# Antibody mutations against an EfeO-type cupredoxin-like domain

The target is an EfeO-type cupredoxin-like domain-containing protein from a mine drainage metagenome.

Target sequence: MKRTLTTFIATLALVALGAGARPAGAAGVTNEVAAAGATSIVASSDGKFTPSTIVMHVGKTTTLHLTSSGGVHGLVSNRLHIPLTRIQPGKTVNVAVTPTKAGTYVLPCAIFCGLNHANMKLTVIVKQ

Starting antibody Fv, numbered sequentially along each chain: VH: EVQLQQSGTVLARPGASVKMSCKASGYTFTDYYMHWVKQRPGQGLEWIGTIDPKIDKGSYNQKFKGKAKLTAVTSASTAYMEVSSLTNEDSAVYYCTRLENDDDTGTDYWGQGTSVTVSS VL: DVLMTQTPLSLPVSLGDQASISCRSSQSLLYSNRDSVLEWYLQKPGQSPKLLIYKGSNRASGVPDRFSGSGSGTDFTLKISRVEAEDLGVYYCFQYLFTLTFGGGTKLEIK

A model of the two together, with the target as the first chain:
């Protein structure tokens, strides 16, 4: 189910690109909030990414704002061109992702993070 | 400055238990996991387990389940490891460490080690 | 779990020699073209281990540029271009993707 937004055109100010881009909080959304150019993800010491599923689009850049509420965690993906990225408390790390192929990508936590490490995953759904 | 200060040398008898401490300073204790590593004389490094100090829960190398117990006291910024049913094979230096480097400086943090000797 | 195999176990050198230490993991470590979930440590006699290389190829703070790490997939190498006396000790590779596993160690010593 999809809701149409009327004011797409004005957005461009976009979002700066690369590190440091900060959209005004994505409002209102469709399940395509990430299309506003940034998505915040928090890794927690209980071994979860929040949100645990995000949506991207082929050829469009999404900037991930990564932080930890406890423990050190990691993300890496050769297929999404995400370098090994350390996520630690007290810092925000920004990673720009421009997917080239549609599909579902399951990214396990790339740094051992204790009790729930084996189940700690970020799912990235890439649509056309 | 991050520092991990470990408790002193322990001489113990077979069958006893030992509880050693690792006091952390220079960072928010509950923000980072604490890891414990064993090294027997002349041997390599072996991970024992990891404590999440925020929830006081350990996860363990299968080899050390039932042998080691990890706890943390947040009000004292101190992690503890208890090793039970001691044998000569438990004679080792035990390190606490964050193991996690700081990407800004590439710096790791290790305690100085606690030496445990088990003799009959 | 991941097995980490280091070779050689002992590496006798003369000061000024080039040294090369190999580490092989039983599973691929998740990594980009440059970065691996792999570190190298040096432990000098009587001391705690110290980080030398992180993410497979990055030198830790204060580590001289004669140290370099490389590798991909399951095969990793630490090189020392000119061994100095302060480089003597035991070198460990270390993976932190799955659980935490140290290699068995390579003792760098004067022949």
């Amino acid at each position: 189910m999809k809701r149409t937004l009327t004011t797409f055109i004005a957005t461009l100010a976009l979002v700066a690109l690369g590190a440091g881009a900060r959209p005004a909080g994505a409002a209102g959304v469709t399940n395509e909030v990430a299309a506003a150019g940034a998505t915040s993800i928090v890794a927690s010491s209980d071994g979860k990414f929040t949100p645990s599923t995000i949506v991207m689009h082929v050829g469009k850049t999404t900037t991930l704002h990564l932080t930890s509420s406890g423990g050190v965690h990691g993300l890496v993906s050769n297929r999404l061109h995400i370098p090994l990225t350390r996520i630690q408390p007290g810092k925000t790390v920004n990673v720009a992702v421009t997917p080239t192929k549609a599909g579902t990508y399951v990214l396990p936590c790339a740094i051992f993070c204790g009790l729930n490490h084996a189940n700690m995953k970020l799912t990235v759904i890439v649509k056309q | 400055e991050v520092q991990l200060q470990q408790s002193g040398t322990v001489l113990a008898r077979p069958g006893a238990s030992v509880k050693m401490s690792c006091k952390a300073s220079g960072y928010t204790f509950t923000d980072y996991y604490m890891h414990w590593v064993k090294q027997r004389p002349g041997q390599g490094l072996e991970w024992i387990g990891t404590i999440d100090p925020k929830i006081d829960k350990g996860s363990y190398n299968q080899k050390f389940k039932g042998k080691a117990k990890l706890t943390a006291v947040t009000s004292a910024s101190t992690a503890y490891m208890e090793v039970s049913s001691l044998t000569n094979e438990d004679s080792a230096v035990y390190y606490c460490t964050r193991l996690e480097n700081d990407d800004d400086t590439g710096t790791d943090y290790w305690g100085q080690g606690t030496s445990v000797t088990v003799s009959s | 779990d991941v097995l980490m195999t280091q070779t050689p176990l002992s590496l006798p050198v003369s000061l000024g020699d080039q040294a090369s230490i190999s580490c092989r993991s039983s599973q691929s470590l998740l990594y980009s073209n440059r970065d691996s979930v792999l570190e190298w440590y040096l432990q000098k006699p009587g001391q705690s281990p110290k980080l030398l290389i992180y993410k497979g190829s990055n030198r830790a703070s204060g580590v001289p540029d004669r140290f370099s790490g490389s590798g991909s997939g399951t095969d990793f190498t630490l090189k020392i271009s000119r061994v100095e006396a302060e480089d003597l000790g035991v070198y460990y590779c270390f993976q932190y993707l799955f659980t935490l596993t140290f290699g068995g160690g390579t003792k760098l010593e004067i022949k």

All structures and effects described here are predicted by computation, and none has been measured in the laboratory.

## The light-chain loops

Round 1 combines heavy-chain Asp102Ser and Thr105Ser with light-chain Asp35Ala and Tyr96Arg. Asp102 grazes target Arg86 and Gln88, Thr105 has no stable contact, and Asp35 rests on target Leu84. Tyr96 lies against target Ile111 and shares a backbone hydrogen bond with Phe112. Computed binding goes down sharply, leaving no reliable model of the complex. A charge beside these hydrophobic residues may be costly, but any of the mutations could be responsible.

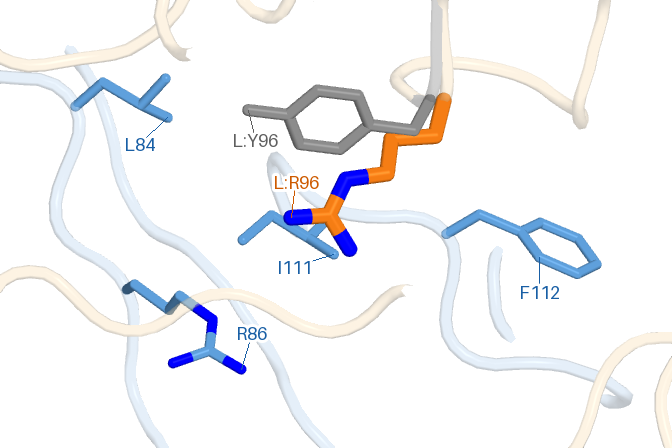
Light-chain Tyr96Arg overlaid on the earlier pose near target Leu84, Arg86, Ile111 and Phe112, with the old side chain gray, the new one orange and target residues blue. The close-ups each come from a single predicted structure, whose polar contacts are dashed; the text follows the consensus of the predictions, so the two can differ.

Round 2 makes light-chain Leu100Met, where the leucine presses against target Phe112. The predicted loss is large, and the binding mode becomes uncertain. Methionine is also hydrophobic, so leucine's branched shape probably matters.

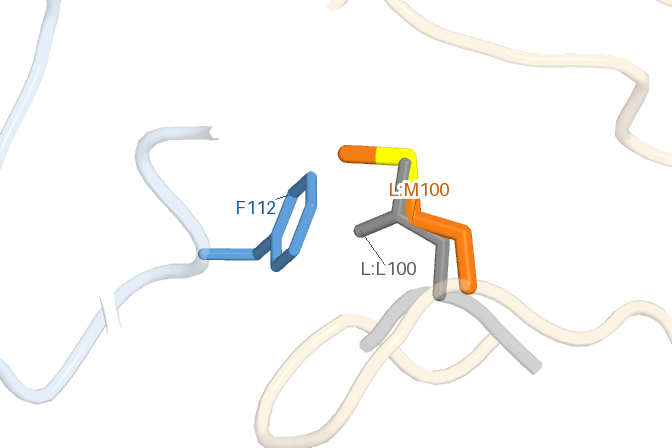
Light-chain Leu100Met beside target Phe112.

Round 3 brings light-chain Leu30Val, Asn33Thr, Asp35Leu and Thr99Phe. Leu30 has no lasting contact, Asn33 and Thr99 brush target Asn78 and Phe112 respectively, and Asp35 meets target Leu84. The variant comes out far behind in the prediction. Without a trustworthy pose, the cause cannot be traced.

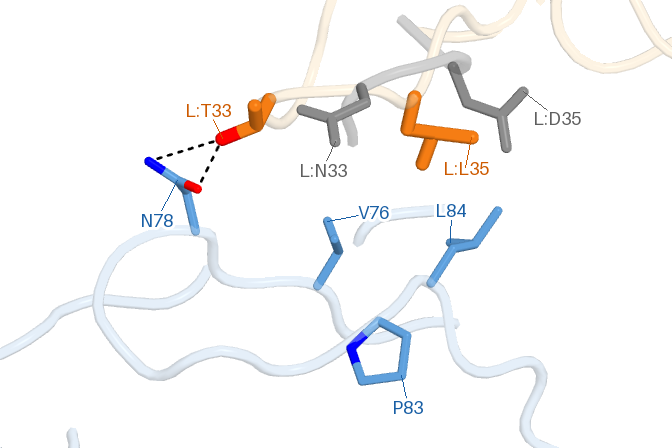
Light-chain Asp35Leu and Asn33Thr near target Val76, Asn78, Pro83 and Leu84.

## CDR-H2 beside target Gly114 and Leu115

Round 4 tries heavy-chain Ser59Glu, replacing a serine that sits against target Gly114 and Leu115. This is expected to reduce affinity greatly, and no dependable pose emerges. The longer, charged side chain may not fit.

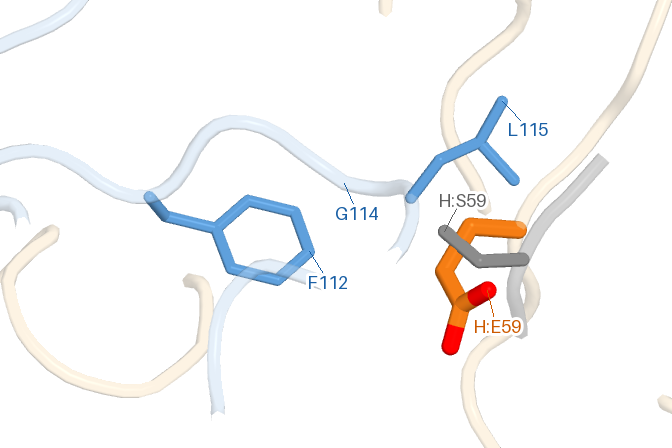
Heavy-chain Ser59Glu near target Phe112, Gly114 and Leu115.

Round 5 replaces the same serine through heavy-chain Ser59Met. Computed binding again falls steeply, with the pose unresolved. Since charged and neutral replacements both lose, limited space is the likelier explanation. The starting design remains the reference.

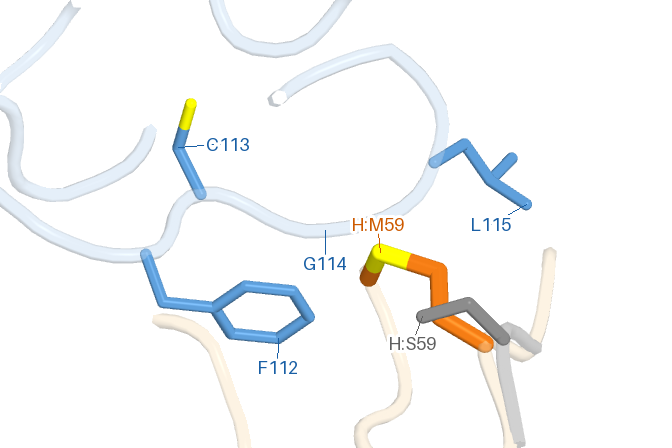
Heavy-chain Ser59Met overlaid on the earlier pose near target Phe112, Cys113, Gly114 and Leu115.

## Target Arg86 and the surrounding loops

Round 6 introduces heavy-chain Asn101Tyr in CDR-H3, where the asparagine only skims target Arg86. The result is a predicted gain, and this variant becomes the reference. Tyr101 packs against Arg86 and forms a backbone hydrogen bond with it, while heavy-chain Asp103 gains a salt bridge to that arginine. Heavy-chain Tyr32 and light-chain Lys55 add packing against target Gln88 and Leu84, respectively. The broad ring probably helps seat the loop.

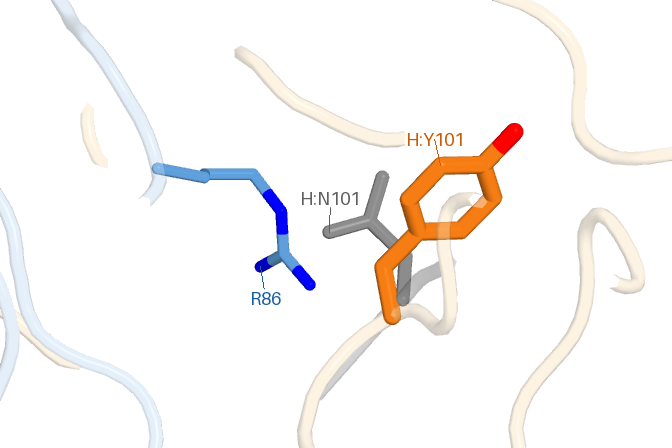
Heavy-chain Asn101Tyr beside target Arg86.

Round 7 joins heavy-chain Asp52Gly and Tyr101Trp with light-chain Arg34Lys and Leu97Phe. Asp52 hydrogen-bonds to target Ser45, Tyr101 holds target Arg86, and Arg34 has no regular partner. Leu97 touches target Ala110 and makes a backbone hydrogen bond to His117. Computed binding goes down. Phe97 keeps the leucine's contacts, and heavy-chain Ile55 reaches target Asp46. However, Gly52 loses Ser45, and Trp101 packs on Arg86 without the hydrogen bond. Either loss could contribute.

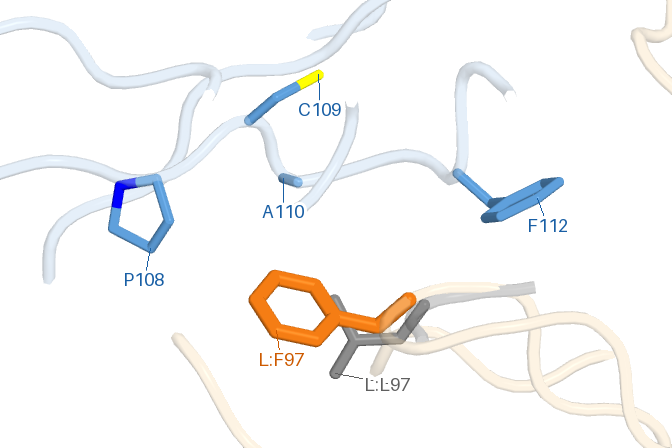
Light-chain Leu97Phe near target Pro108, Cys109, Ala110 and Phe112.

Round 8 pairs heavy-chain Tyr33Asn and Gly58Ala. Tyr33 lies against target Ser45, Gly71 and Cys113, hydrogen-bonding to the backbones of Ser45 and Cys113, while Gly58 grazes target Leu115. The pair comes out ahead in the prediction, and both mutations are kept. Asn33 retains only the Cys113 bond, and Ala58 still just grazes Leu115. Heavy-chain Asp52 loses its bond to target Ser45, and light-chain Tyr31 leaves target Val76. These thinner contacts do not explain the gain, and neither mutation can be credited alone.

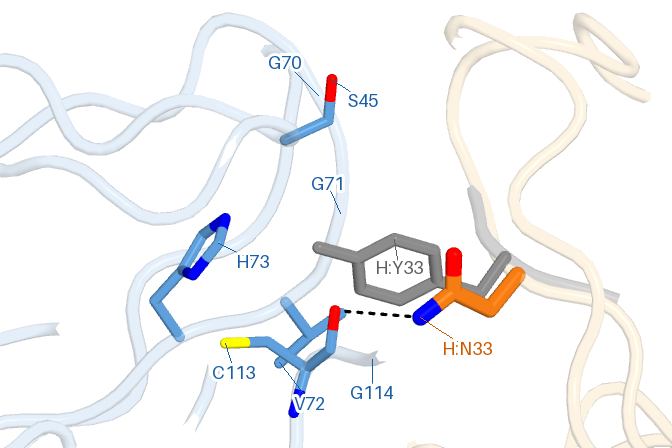
Heavy-chain Tyr33Asn near target Ser45, Gly70, Gly71, Val72, His73, Cys113 and Gly114.

Round 9 tests heavy-chain Tyr32Leu with light-chain Ser36Arg. Tyr32 spans target Val72, Gln88 and Pro89 and hydrogen-bonds to Gln88, whereas Ser36 lightly touches target Leu84. A large predicted loss follows. Leu32 hardly reaches Val72 and Pro89, and Arg36 adds little. The pose shifts, adding light-chain contacts with target Val76 and Leu84 but breaking the bonds from heavy-chain Asp102 and Asp103 to target Gln88. Losing the tyrosine is a plausible cause, although Arg36 may share the blame.

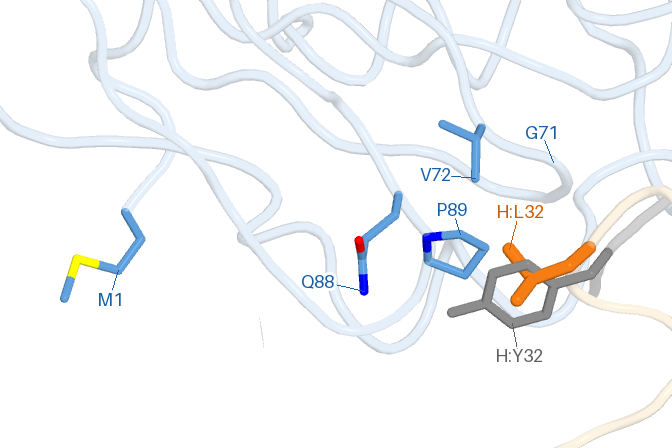
Heavy-chain Tyr32Leu near target Met1, Gly71, Val72, Gln88 and Pro89.

Round 10 makes heavy-chain Thr105Asp, at a position with no persistent target contact. This is expected to reduce affinity. Asp105 finds no partner either. Heavy-chain Ile55 meets target Ser45, but heavy-chain Asp102 loses its bond to target Gln88. Another negative charge may unsettle this already acidic loop.

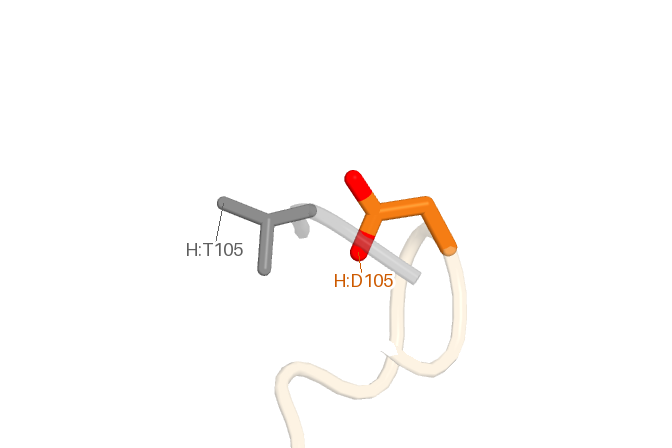
Heavy-chain Thr105Asp, with the old binder overlaid on the new pose and no target residue close enough to draw.

## Around target Phe112 and Ser45

Round 11 tries heavy-chain Thr50Lys, where the threonine abuts target Phe112. Computed binding drops heavily, and the complex cannot be placed with confidence. A long, charged side chain probably suits this hydrophobic contact poorly.

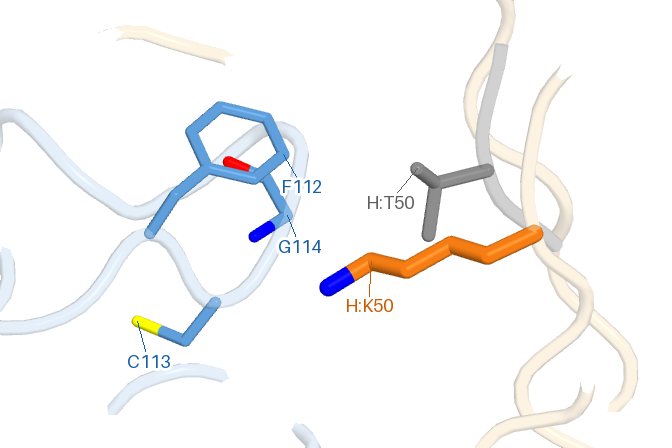
Heavy-chain Thr50Lys near target Phe112, Cys113 and Gly114.

Round 12 makes light-chain Leu97Tyr, changing the residue that contacts target Ala110 and His117. It comes out behind in the prediction. Tyr97 preserves both the packing and the backbone hydrogen bond, so the contacts offer no explanation.

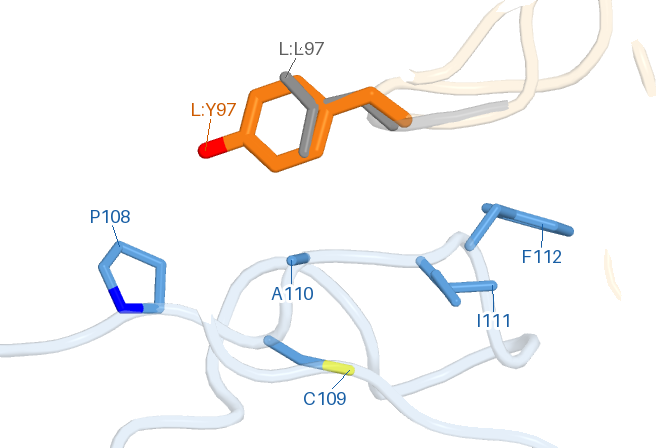
Light-chain Leu97Tyr near target Pro108, Cys109, Ala110, Ile111 and Phe112.

Round 13 introduces heavy-chain Asp52Ser, where the aspartate now only brushes target Ser45. This is expected to enhance affinity, and the variant becomes the reference. Ser52 lightly touches target Ser45 and Cys113, heavy-chain Ile55 settles against target Ser45 and Asp46, and light-chain Tyr31 regains target Val76. A small, neutral polar residue may allow a closer approach to Asp46 than another acid does.

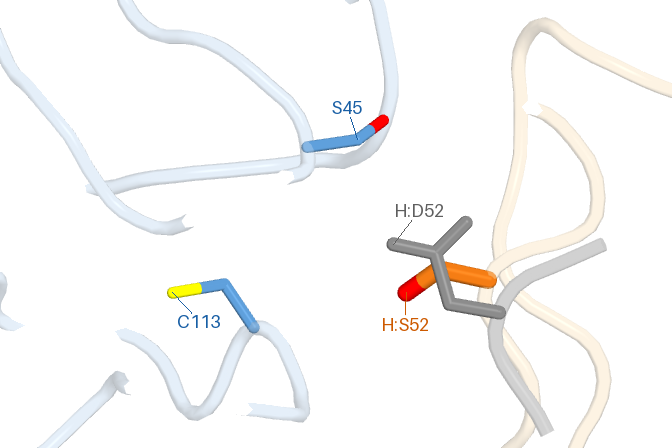
Heavy-chain Asp52Ser beside target Ser45 and Cys113.

## CDR-H3 and CDR-L1

Round 14 combines heavy-chain Thr50Asn, Tyr101Gly and Asp104Ser with light-chain Tyr31Leu. Thr50 meets target Phe112, Tyr101 holds target Arg86, and Asp104 forms a salt bridge with target Lys91. Tyr31 touches target Val76 and makes a backbone hydrogen bond to Asn78. The predicted loss is large. In a shifted pose, Asn50 keeps only faint contacts, Gly101 and Ser104 have no stable ones, and Leu31 moves to target Leu84. Weakening several supports together likely explains the result.

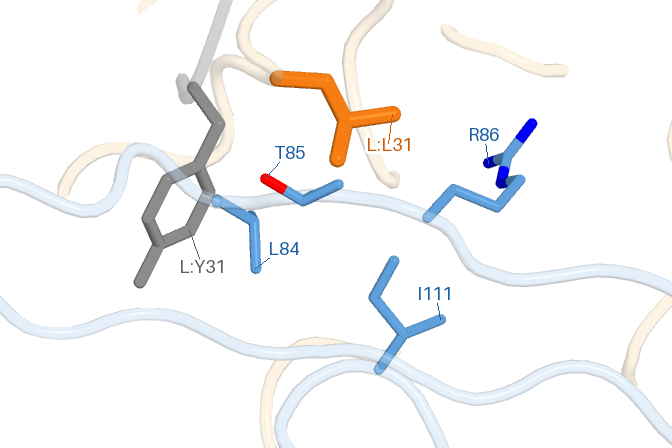
Light-chain Tyr31Leu near target Leu84, Thr85, Arg86 and Ile111, with the old binder overlaid on the new pose.

Round 15 repeats heavy-chain Thr105Asp on the reference carrying Ser52, where the threonine still lacks a partner. Computed binding is essentially unchanged, and the mutation is not kept. Asp105 remains unengaged, while hydrogen bonds from heavy-chain Asp102 to target Gln88 and from light-chain Ser32 to target Asn78 disappear. The contacts do not reveal why it is better tolerated here.

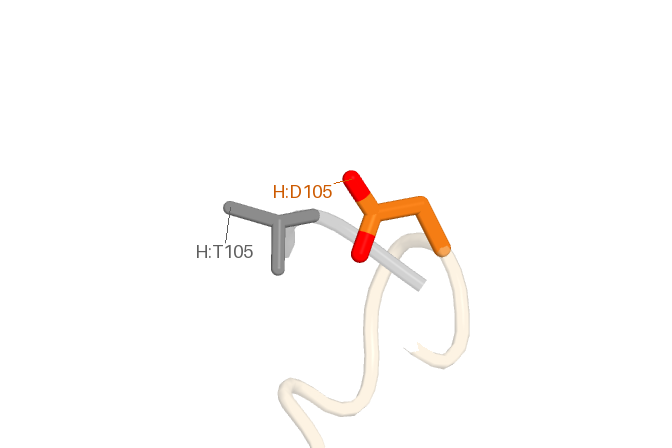
Heavy-chain Thr105Asp, with no target residue near enough to show.

Round 16 combines heavy-chain Asp102Ala and Thr105Asp with light-chain Leu29Phe and Ser36Ala. Asp102 hydrogen-bonds to target Gln88, Ser36 grazes target Leu84, and Thr105 and Leu29 make no consistent contact. Computed binding goes up, and all four are kept. Asp105 now forms salt bridges with target Arg86 and Lys91, while Ala102 brushes Arg86. Heavy-chain Tyr101 adds packing against target Val72 and Ile111, and heavy-chain Glu100 replaces it in backbone bonding to Arg86. The light-chain positions show no new contacts. Removing Asp102 may let the loop rearrange and bring Asp105 into reach, but no variant isolates that effect.

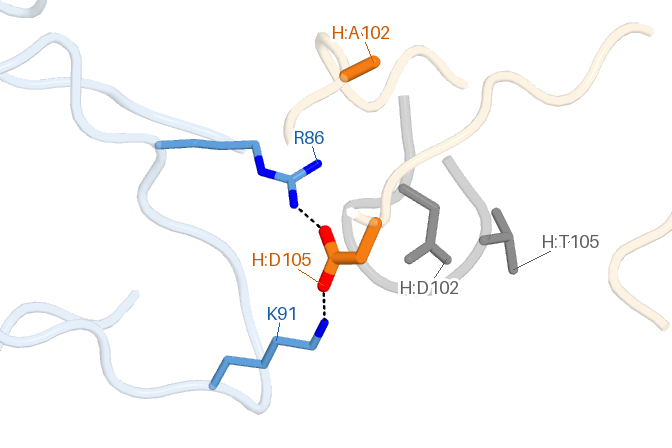
Heavy-chain Thr105Asp and Asp102Ala near target Arg86 and Lys91, with the old binder overlaid on the new pose.

## What the target asks of a binder

The round 16 design is the best overall, far ahead of the start in the prediction and with a confidently modelled interface. It carries heavy-chain Tyr33Asn, Asp52Ser, Gly58Ala, Asn101Tyr, Asp102Ala and Thr105Asp, plus light-chain Leu29Phe and Ser36Ala.

Its sequence: VH: EVQLQQSGTVLARPGASVKMSCKASGYTFTDYNMHWVKQRPGQGLEWIGTISPKIDKASYNQKFKGKAKLTAVTSASTAYMEVSSLTNEDSAVYYCTRLEYADDDGTDYWGQGTSVTVSS VL: DVLMTQTPLSLPVSLGDQASISCRSSQSFLYSNRDAVLEWYLQKPGQSPKLLIYKGSNRASGVPDRFSGSGSGTDFTLKISRVEAEDLGVYYCFQYLFTLTFGGGTKLEIK

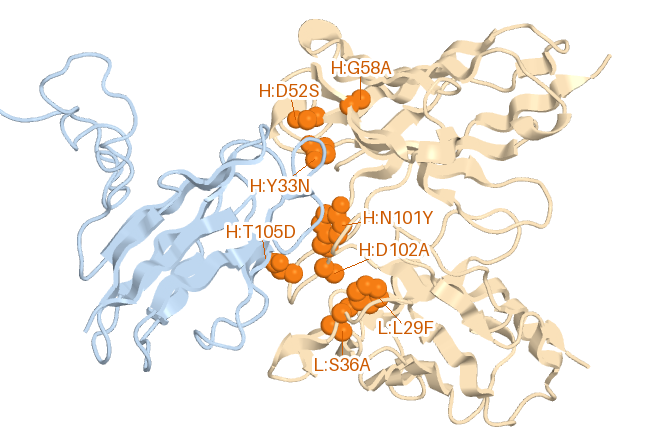
The final complex, with the target pale blue, the binder pale orange and side chains that differ from the start as orange spheres.

The predictions favor a close, uncharged fit around target Ile111 and Phe112, supplied by heavy-chain Trp47 and Thr50 and light-chain Tyr96 and Leu100. Light-chain Leu97 covers neighboring target Ala110. Heavy-chain Tyr32 and Tyr101 provide aromatic surfaces around target Val72, while light-chain Asp35, Val37 and Lys55 surround target Leu84.

Small polar side chains are favored at heavy-chain 52 and 59, and asparagine at heavy-chain 33 is accommodated, bonding to the backbone of target Cys113. Target Arg86 and Lys91 appear to reward an acidic CDR-H3 residue, provided the loop brings it within reach. Asp105 alone brings no predicted gain.

The predictions argue against long side chains at heavy-chain 59, lysine at heavy-chain 50, methionine at light-chain 100 and tyrosine at light-chain 97. Replacing heavy-chain Tyr32 or Tyr101, or light-chain Tyr31 or Tyr96, also looks risky, although that evidence comes only from combined mutations.